# Fitting a nanobody to the mixed surface of a DnaA N-terminal domain

A site that mixes greasy side chains with charged ones poses a chemical problem: covering the first risks stripping water from the second. The target here, a DnaA N-terminal domain-containing protein from Actinomycetota, presented such a surface, with aromatic rings lying among acidic and basic residues.

Target sequence: MELIEIKQRWNDVLDDLESTNRIVWIAFFDARLASCVDNVLLLDFSDATKFPDGHDLKSNLDQKHLDAVEASILKVFGIPLTVRIK

Starting nanobody: QVQLQESGGGLVQAGGSLRLSCAASGRTSGIRTTGWYRQAPGKEREFVATIFTFGYIYYADSVKGRFTISRDNAKNTVYLQMNSLKPEDTAVYYCAARTLDGISPGSGGDVRAYWGQGTQVTVSS

Folding the sequences together gives this model.
Amino acid sequence: MELIEIKQRWNDVLDDLESTNRIVWIAFFDARLASCVDNVLLLDFSDATKFPDGHDLKSNLDQKHLDAVEASILKVFGIPLTVRIK
Amino acid sequence: QVQLQESGGGLVQAGGSLRLSCAASGRTSGIRTTGWYRQAPGKEREFVATIFTFGYIYYADSVKGRFTISRDNAKNTVYLQMNSLKPEDTAVYYCAARTLDGISPGSGGDVRAYWGQGTQVTVSS
């Protein structure tokens, strides 16, 4: 799946995540989409560090958080992606 | 677009209180967080407090127990109640709103920030 197609509907993914898991949404809402290669979506938090708050939620991310994002991606796009953090 | 206007700053003696207001107008339905930041002369801007649309709240350690952030949804206004003020709280206080604007194609994953013009808080000893 092309990165530009993911970007065009990414707010739908974030809206679903907000409704299903608000804590995960708080950690991910300000991530940038860096790349999507071989169905691996790479997230970049470098812009989020310009707002020096709430960073403890991002530093404690685990596979359960990534699984929640992947579930919302599957719901919106109908295609499973693996989410990794850059 | 979102416009923010701060008010409630002023001069107060140490130990005193002030309440800052941040009134939002424009496309306010897209706002996900509203926060307060401050900048003292010769220092970098620092985080003070933030509130999410669903009520989740963060404070900087330096203000915990003294400052309270709150929101009045009917007025689209976020407040910062500042108690037990100290001279080191002297700064220009800014509010900032962070939005998810889903209208621009290809902008997904970009959070936009809107800033007020700031309000001066001066705490005298």
């Amino acid at each position: 799946m092309e990165l530009i197609e993911i970007k065009q509907r990414w707010n739908d993914v974030l809206d679903d995540l907000e409704s299903t898991n608000r804590i995960v949404w708080i950690a991910f809402f300000d991530a940038r989409l860096a790349s999507c290669v071989d169905n691996v979506l790479l997230l970049d938090f470098s812009d989020a560090t310009k707002f020096p708050d709430g960073h403890d939620l991002k530093s404690n991310l685990d596979q359960k958080h990534l699984d929640a994002v992947e579930a919302s991606i599957l719901k919106v796009f109908g295609i499973p992606l693996t989410v990794r953090i850059k | 677009q979102v416009q923010l206007q701060e008010s409630g700053g002023g001069l107060v003696q140490a130990g005193g209180s002030l309440r800052l207001s941040c009134a939002a107008s424009g496309r306010t339905s897209g706002i996900r967080t509203t926060g307060w930041y401050r900048q003292a002369p010769g220092k970098e801007r620092e985080f003070v407090a933030t509130i999410f649309t669903f009520g989740y709240i963060y404070y900087a350690d330096s203000v915990k127990g003294r400052f309270t952030i709150s929101r009045d949804n009917a007025k689209n206004t976020v407040y910062l109640q500042m108690n037990s003020l100290k001279p080191e709280d002297t700064a220009v206080y800014y509010c900032a709103a962070r939005t998810l604007d889903g209208i621009s194609p290809g902008s997904g994953g970009d959070v936009r920030a809107y800033w007020g013009q700031g309000t001066q808080v001066t705490v005298s000893s």

Every structure and every shift in binding below came from computation, and none was checked by experiment. Numbering runs sequentially along each chain, without an antibody scheme. Each step mutated the current lead, initially the starting nanobody, and was compared with it.

## Step 1: Positions 52 and 113

With F to V at position 52 in CDR2 and A to V at position 113 in CDR3, predicted affinity fell sharply. Binder F52 had rested against target W25, I26 and F29, and binder A113 against target F51. Valine may have been too short at one site or too bulky at the other, but the variant could not be placed reliably.

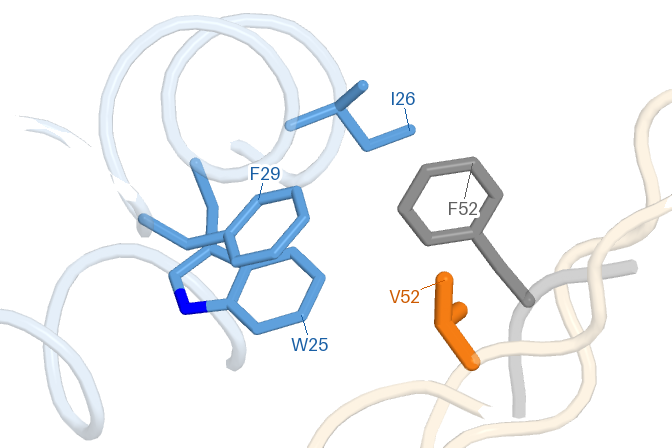
F to V at position 52 beside target W25, I26 and F29, with the old side chain gray, the new one orange and target residues blue. Dashes in these pictures mark polar contacts in a single prediction; the discussion ignores those that don't recur across predictions.

## Step 2: Positions 98 and 111

Two CDR3 mutations, R to L at position 98 and V to H at position 111, scored far below the current lead. Binder R98 had formed a salt bridge with target D30 and leaned on F51, while binder V111 covered target F29 and D30. No trustworthy complex emerged, although leucine could not have kept that charge pair.

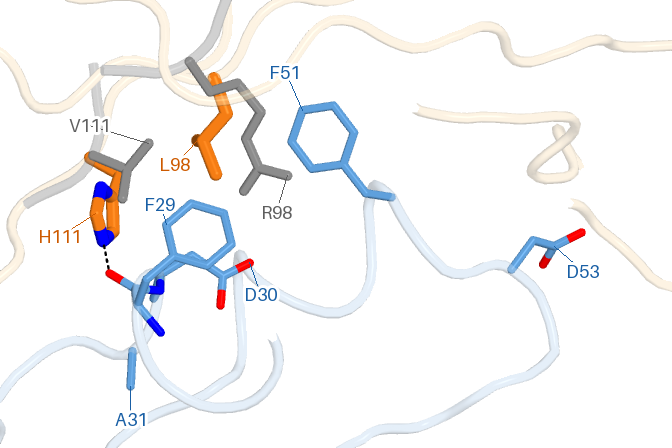
R to L at position 98 and V to H at position 111, near target F29, D30 and F51.

## Step 3: Positions 58, 98 and 108

Combining Y to F at position 58, R to D at position 98 and G to S at position 108 was expected to reduce affinity greatly. In CDR2, Y58 had contacted target G54 and L57, while G108 in CDR3 only grazed target K7 and W10. The new binding geometry was uncertain. Repulsion between binder D98 and target D30 was a plausible cause.

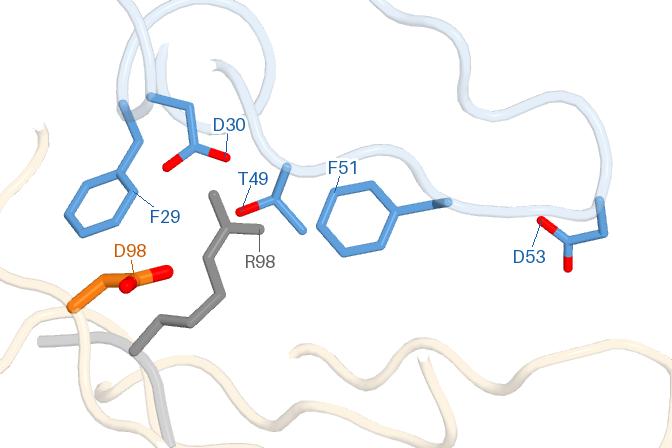
R to D at position 98, near target D30, F51 and D53.

## Step 4: Positions 32 and 58

After R to K at position 32 in CDR1 and Y to F at position 58, predicted affinity rose, and this variant became the current lead. Binder K32 kept the salt bridge to target E18 and the packing against W25, but lost the bridge to D15.

Without its hydroxyl, the binder's ring at 58 left target L57 and lay against I26, D53, G54 and H55. Framework Y37 also gained a hydrogen bond to the backbone of target P52. Better seating of this edge may have helped, but neither mutation was tested alone.

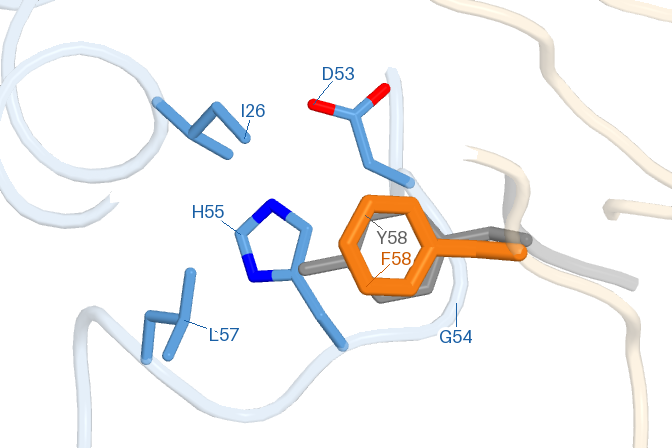
Y to F at position 58, among target I26, D53, G54, H55 and L57.

## Step 5: Positions 109 and 110

G to S at position 109 and D to P at position 110, both in CDR3, were expected to enhance affinity greatly, and both were carried forward. Binder D110, originally paired with target R32, hardly reached it in the current lead. Proline instead settled against target W10 and L14, while binder S109 made only glancing contacts. Binder L100 also gained packing with target W25, and binder I103 with target K7.

Trading an underused charge for a rigid, nonpolar ring plausibly suited this hydrophobic patch, though serine may also have shaped the loop.

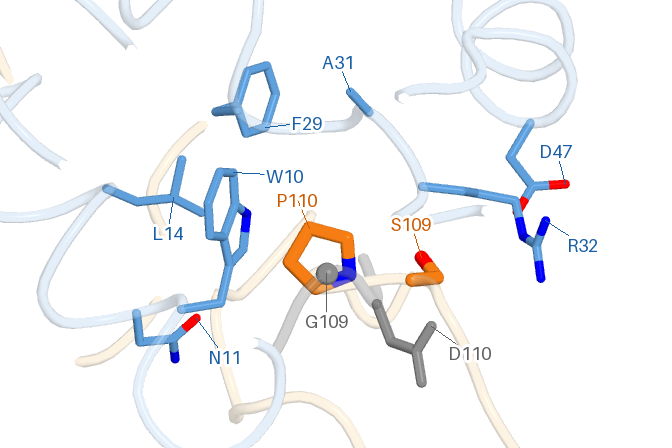
G to S at position 109 and D to P at position 110, near target W10, L14 and R32.

## Step 6: Positions 58, 108 and 113

F to Y at position 58, G to S at position 108 and A to T at position 113 together scored above the current lead and replaced it. Binder S108 kept glycine's backbone hydrogen bond with target L33 and added a hydrogen bond to target R32, a good partner for a small hydroxyl. Binder T113 still touched target F51.

The restored Y58 lay against target P52 and H55, and binder Y56 gained a hydrogen bond to target D56, although framework Y37 lost its own to target P52. The gain could not be assigned to one mutation.

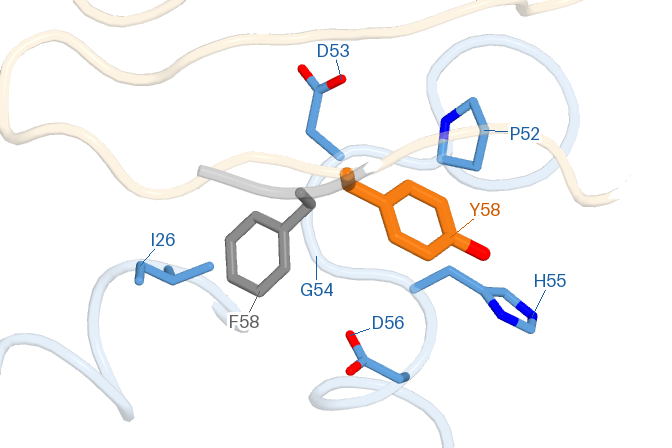
F to Y at position 58, near target P52, H55 and D56.

## Step 7: Positions 56, 98 and 103

With Y to D at position 56, R to A at position 98 and I to L at position 103, predicted affinity was lower. The new CDR2 aspartate paired with target R22 but gave up tyrosine's contacts with target D56 and L57. Alanine lost both of binder R98's salt bridges, to target D30 and D53, while L103 in CDR3 kept isoleucine's partners. One new charge pair apparently could not repay the losses.

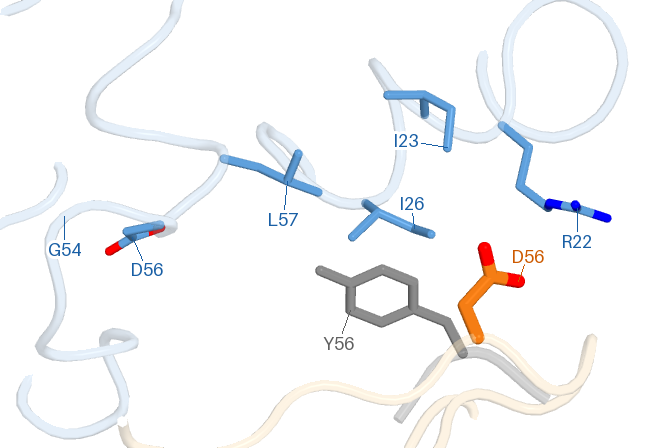
Y to D at position 56, near target R22, I26, D56 and L57.

## Step 8: Positions 98 and 108

R to S at position 98 with S to N at position 108 scored below the current lead. Binder N108 traded the hydrogen bond to target R32 for bonds to K7 and the L33 backbone. Binder S98, however, held no lasting contact, so the missing bridges to target D30 and D53 seemed the likelier cause.

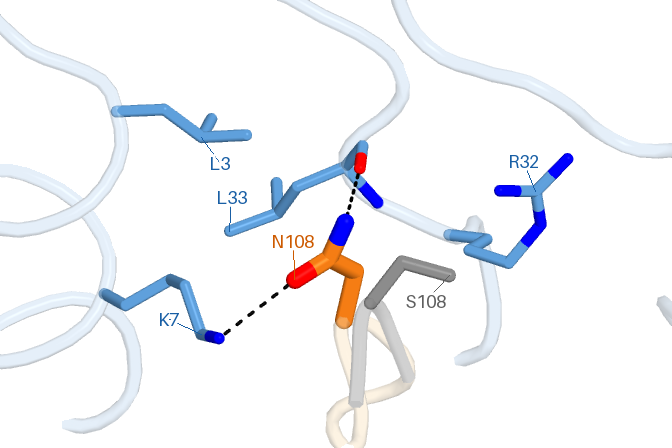
S to N at position 108, near target K7, R32 and L33.

## Step 9: Positions 50, 52 and 98

Following T to H at position 50, F to V at position 52 and R to K at position 98, predicted affinity fell steeply. In CDR2, H50 lost threonine's hydrogen bond to target D53, and V52 reached only target W25, abandoning I26, F29 and D53. Binder K98 still bridged to target D30 and bonded to T49, but left D53 and F51. Keeping the positive charge was not enough in a variant where all three positions let go of target D53.

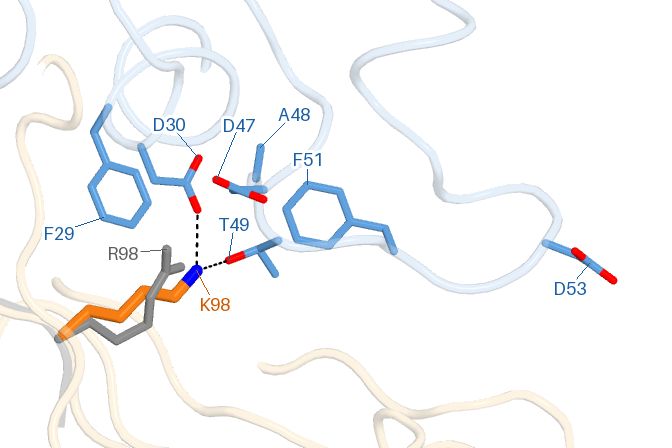
R to K at position 98, near target D30, T49, F51 and D53.

## Step 10: Positions 107, 108 and 109

S to V at position 107, S to V at position 108 and S to I at position 109 were expected to reduce affinity substantially. These CDR3 serines had supplied hydrogen bonds to target K7, R32 and L33, all of which vanished. Only V108 found steady packing, against target K7 and W10. Three consecutive branched side chains may have distorted the loop, which would explain why even backbone bonds were lost.

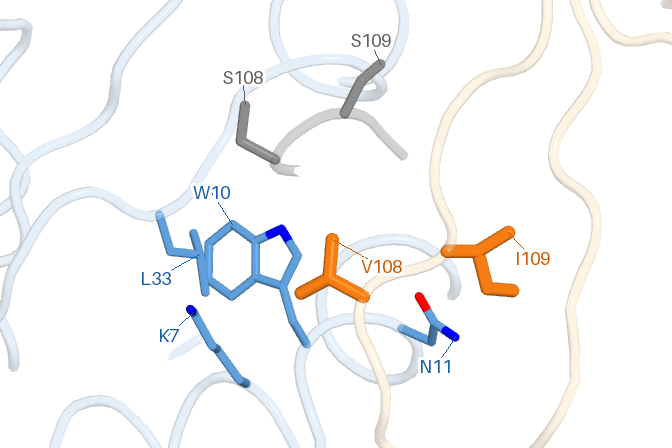
S to V at position 108 and S to I at position 109 near target K7, W10 and L33, with the old binder overlaid on the new pose.

## Step 11: Positions 54 and 108

For F to Q at position 54 in CDR2 plus S to Y at position 108, predicted affinity was lower. Binder Q54 stayed against target R22 and W25 but lost I26. Binder Y108 kept the backbone bond with target L33 and spread over L3, K7 and L33, giving up the bond to target R32. The extra packing apparently did not offset those losses.

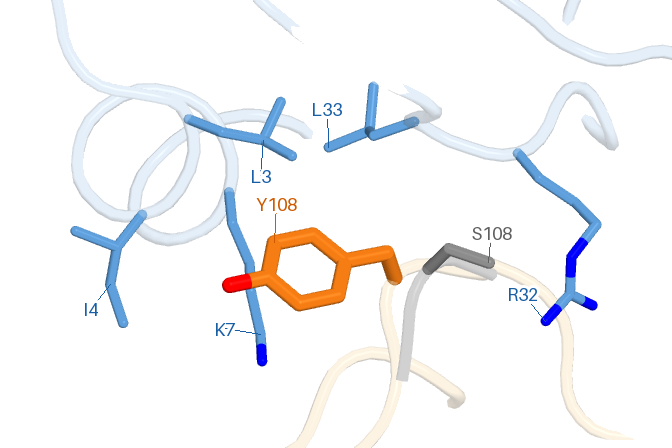
S to Y at position 108, near target L3, K7, R32 and L33.

## Step 12: Positions 52, 56 and 100

A variant carrying F to M at position 52, Y to N at position 56 and L to E at position 100 scored far below the current lead. The two binder rings had covered target W25, I26, F29 and L57, and L100 in CDR3 had rested on target L14 and W25. No dependable pose was found. Removing two rings while putting a charge beside hydrophobic residues was probably costly.

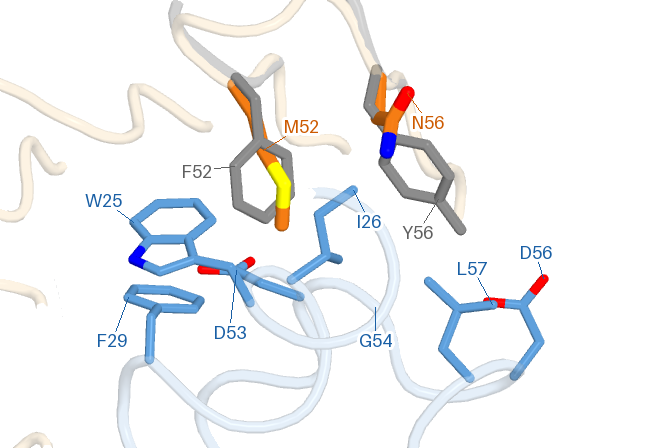
F to M at position 52 and Y to N at position 56 near target W25, I26 and D56, with the variant overlaid on the earlier pose.

## Step 13: Positions 52 and 56

F to L at position 52 and Y to A at position 56 left predicted affinity much lower. Binder L52 retained target W25 and I26 but no longer reached F29 or D53, and binder A56 had no stable partner. Both replacements were nonpolar, suggesting that this face needed the reach of aromatic rings as well as their hydrophobicity.

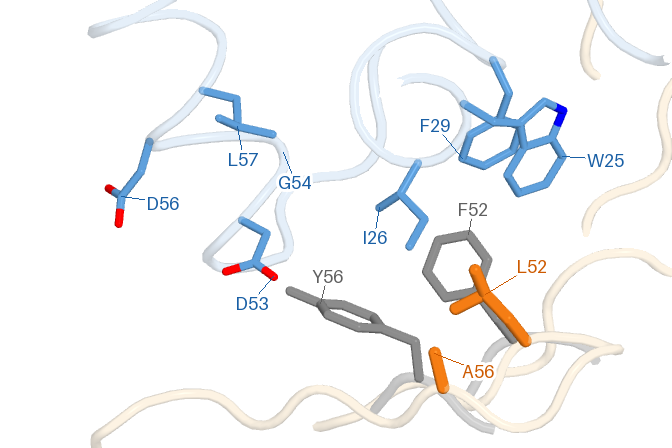
F to L at position 52 and Y to A at position 56, near target W25, I26, F29 and D56.

## Step 14: Positions 102 and 109

With G to P at position 102 and S to G at position 109, predicted affinity was essentially unchanged, so the current lead stayed. Like the glycine before it, P102 in CDR3 merely brushed target N11. Binder G109 loosened the contact with target R32. Unless the two effects cancelled, that serine contact contributed little.

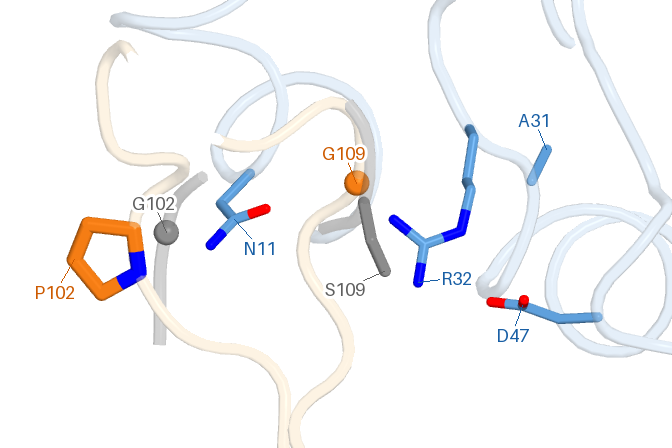
G to P at position 102 and S to G at position 109, near target N11 and R32.

## Step 15: Positions 58 and 102

Y to S at position 58 and G to N at position 102 scored about level with the current lead and were not kept. Binder S58 lost the ring's contacts with target P52 and H55, while binder N102 gained hydrogen bonds to the backbone of target Q8 and N11. Either gain balanced loss or neither mattered much.

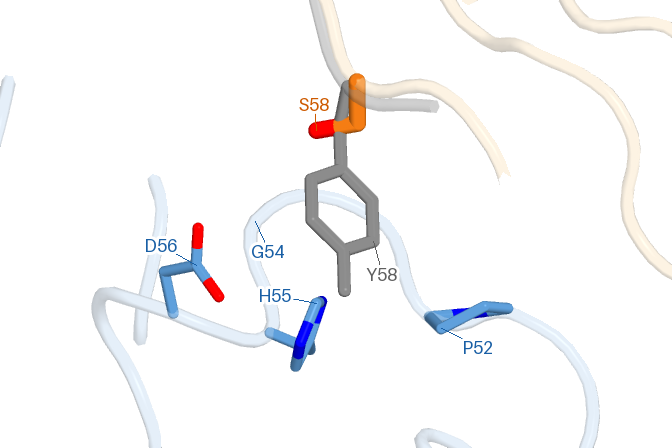
Y to S at position 58, near target P52, G54 and H55.

## Step 16: Positions 54, 98 and 107

Together, F to E at position 54, R to Y at position 98 and S to T at position 107 were expected to reduce affinity severely. Binder F54 had covered target R22, W25 and I26, and the backbone of binder S107 had bonded to target K7. The variant had no reliable placement, but glutamate seemed a poor substitute for a packed ring, and tyrosine lacked the charge to pair with target D30 and D53.

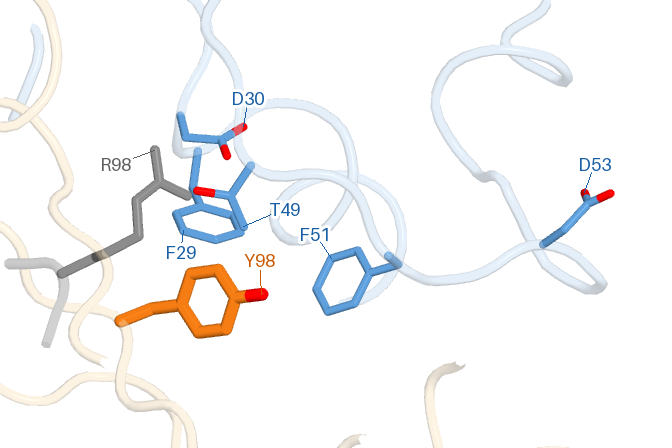
R to Y at position 98, near target D30, F51 and D53.

## Step 17: Positions 56, 110 and 111

After Y to A at position 56, P to R at position 110 and V to L at position 111, predicted affinity fell a long way. The nanobody shifted on the target, and its A56 only skimmed target I26. Binder R110 lost proline's packing against target W10, L14, D30 and A31, while binder L111 kept target D30 but lost F29. Loosening CDR2 and CDR3 at once probably unseated the interface.

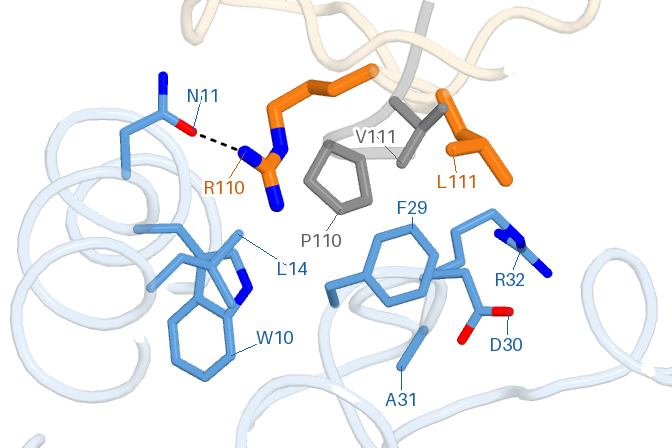
P to R at position 110 and V to L at position 111, near target W10, L14, F29 and D30.

## What this target wants from a binder

The best design came from step 6, with predicted affinity far higher than at the start. It carried R to K at position 32, G to S at positions 108 and 109, D to P at position 110 and A to T at position 113.

Final sequence: QVQLQESGGGLVQAGGSLRLSCAASGRTSGIKTTGWYRQAPGKEREFVATIFTFGYIYYADSVKGRFTISRDNAKNTVYLQMNSLKPEDTAVYYCAARTLDGISPGSSSPVRTYWGQGTQVTVSS

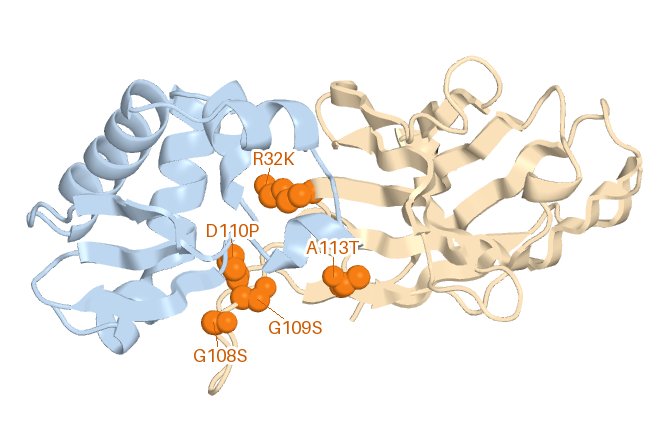
The final complex, with the target pale blue, the binder pale orange and side chains that differ from the start as orange spheres.

The predictions favored an aromatic CDR2, with binder F52, F54 and Y56 covering the target helix around W25 and I26. They also favored arginine at binder position 98, where it spanned target D30 and D53 while leaning on F51. Every variant that replaced one of these four fared worse, although each carried other mutations too.

Elsewhere in CDR3, the preferred pattern was nonpolar L100, P110 and V111 over target W10, L14, W25 and F29, with a small polar S108 bonding to target R32 and the L33 backbone. At the edges, binder K32 paired with target E18, and binder positions 58, 102 and 109 appeared more forgiving.

The predictions argued against shrinking the rings at binder positions 52 and 56, replacing R98, introducing charge at 100 or 110, or filling 107 to 109 with branched hydrophobic residues.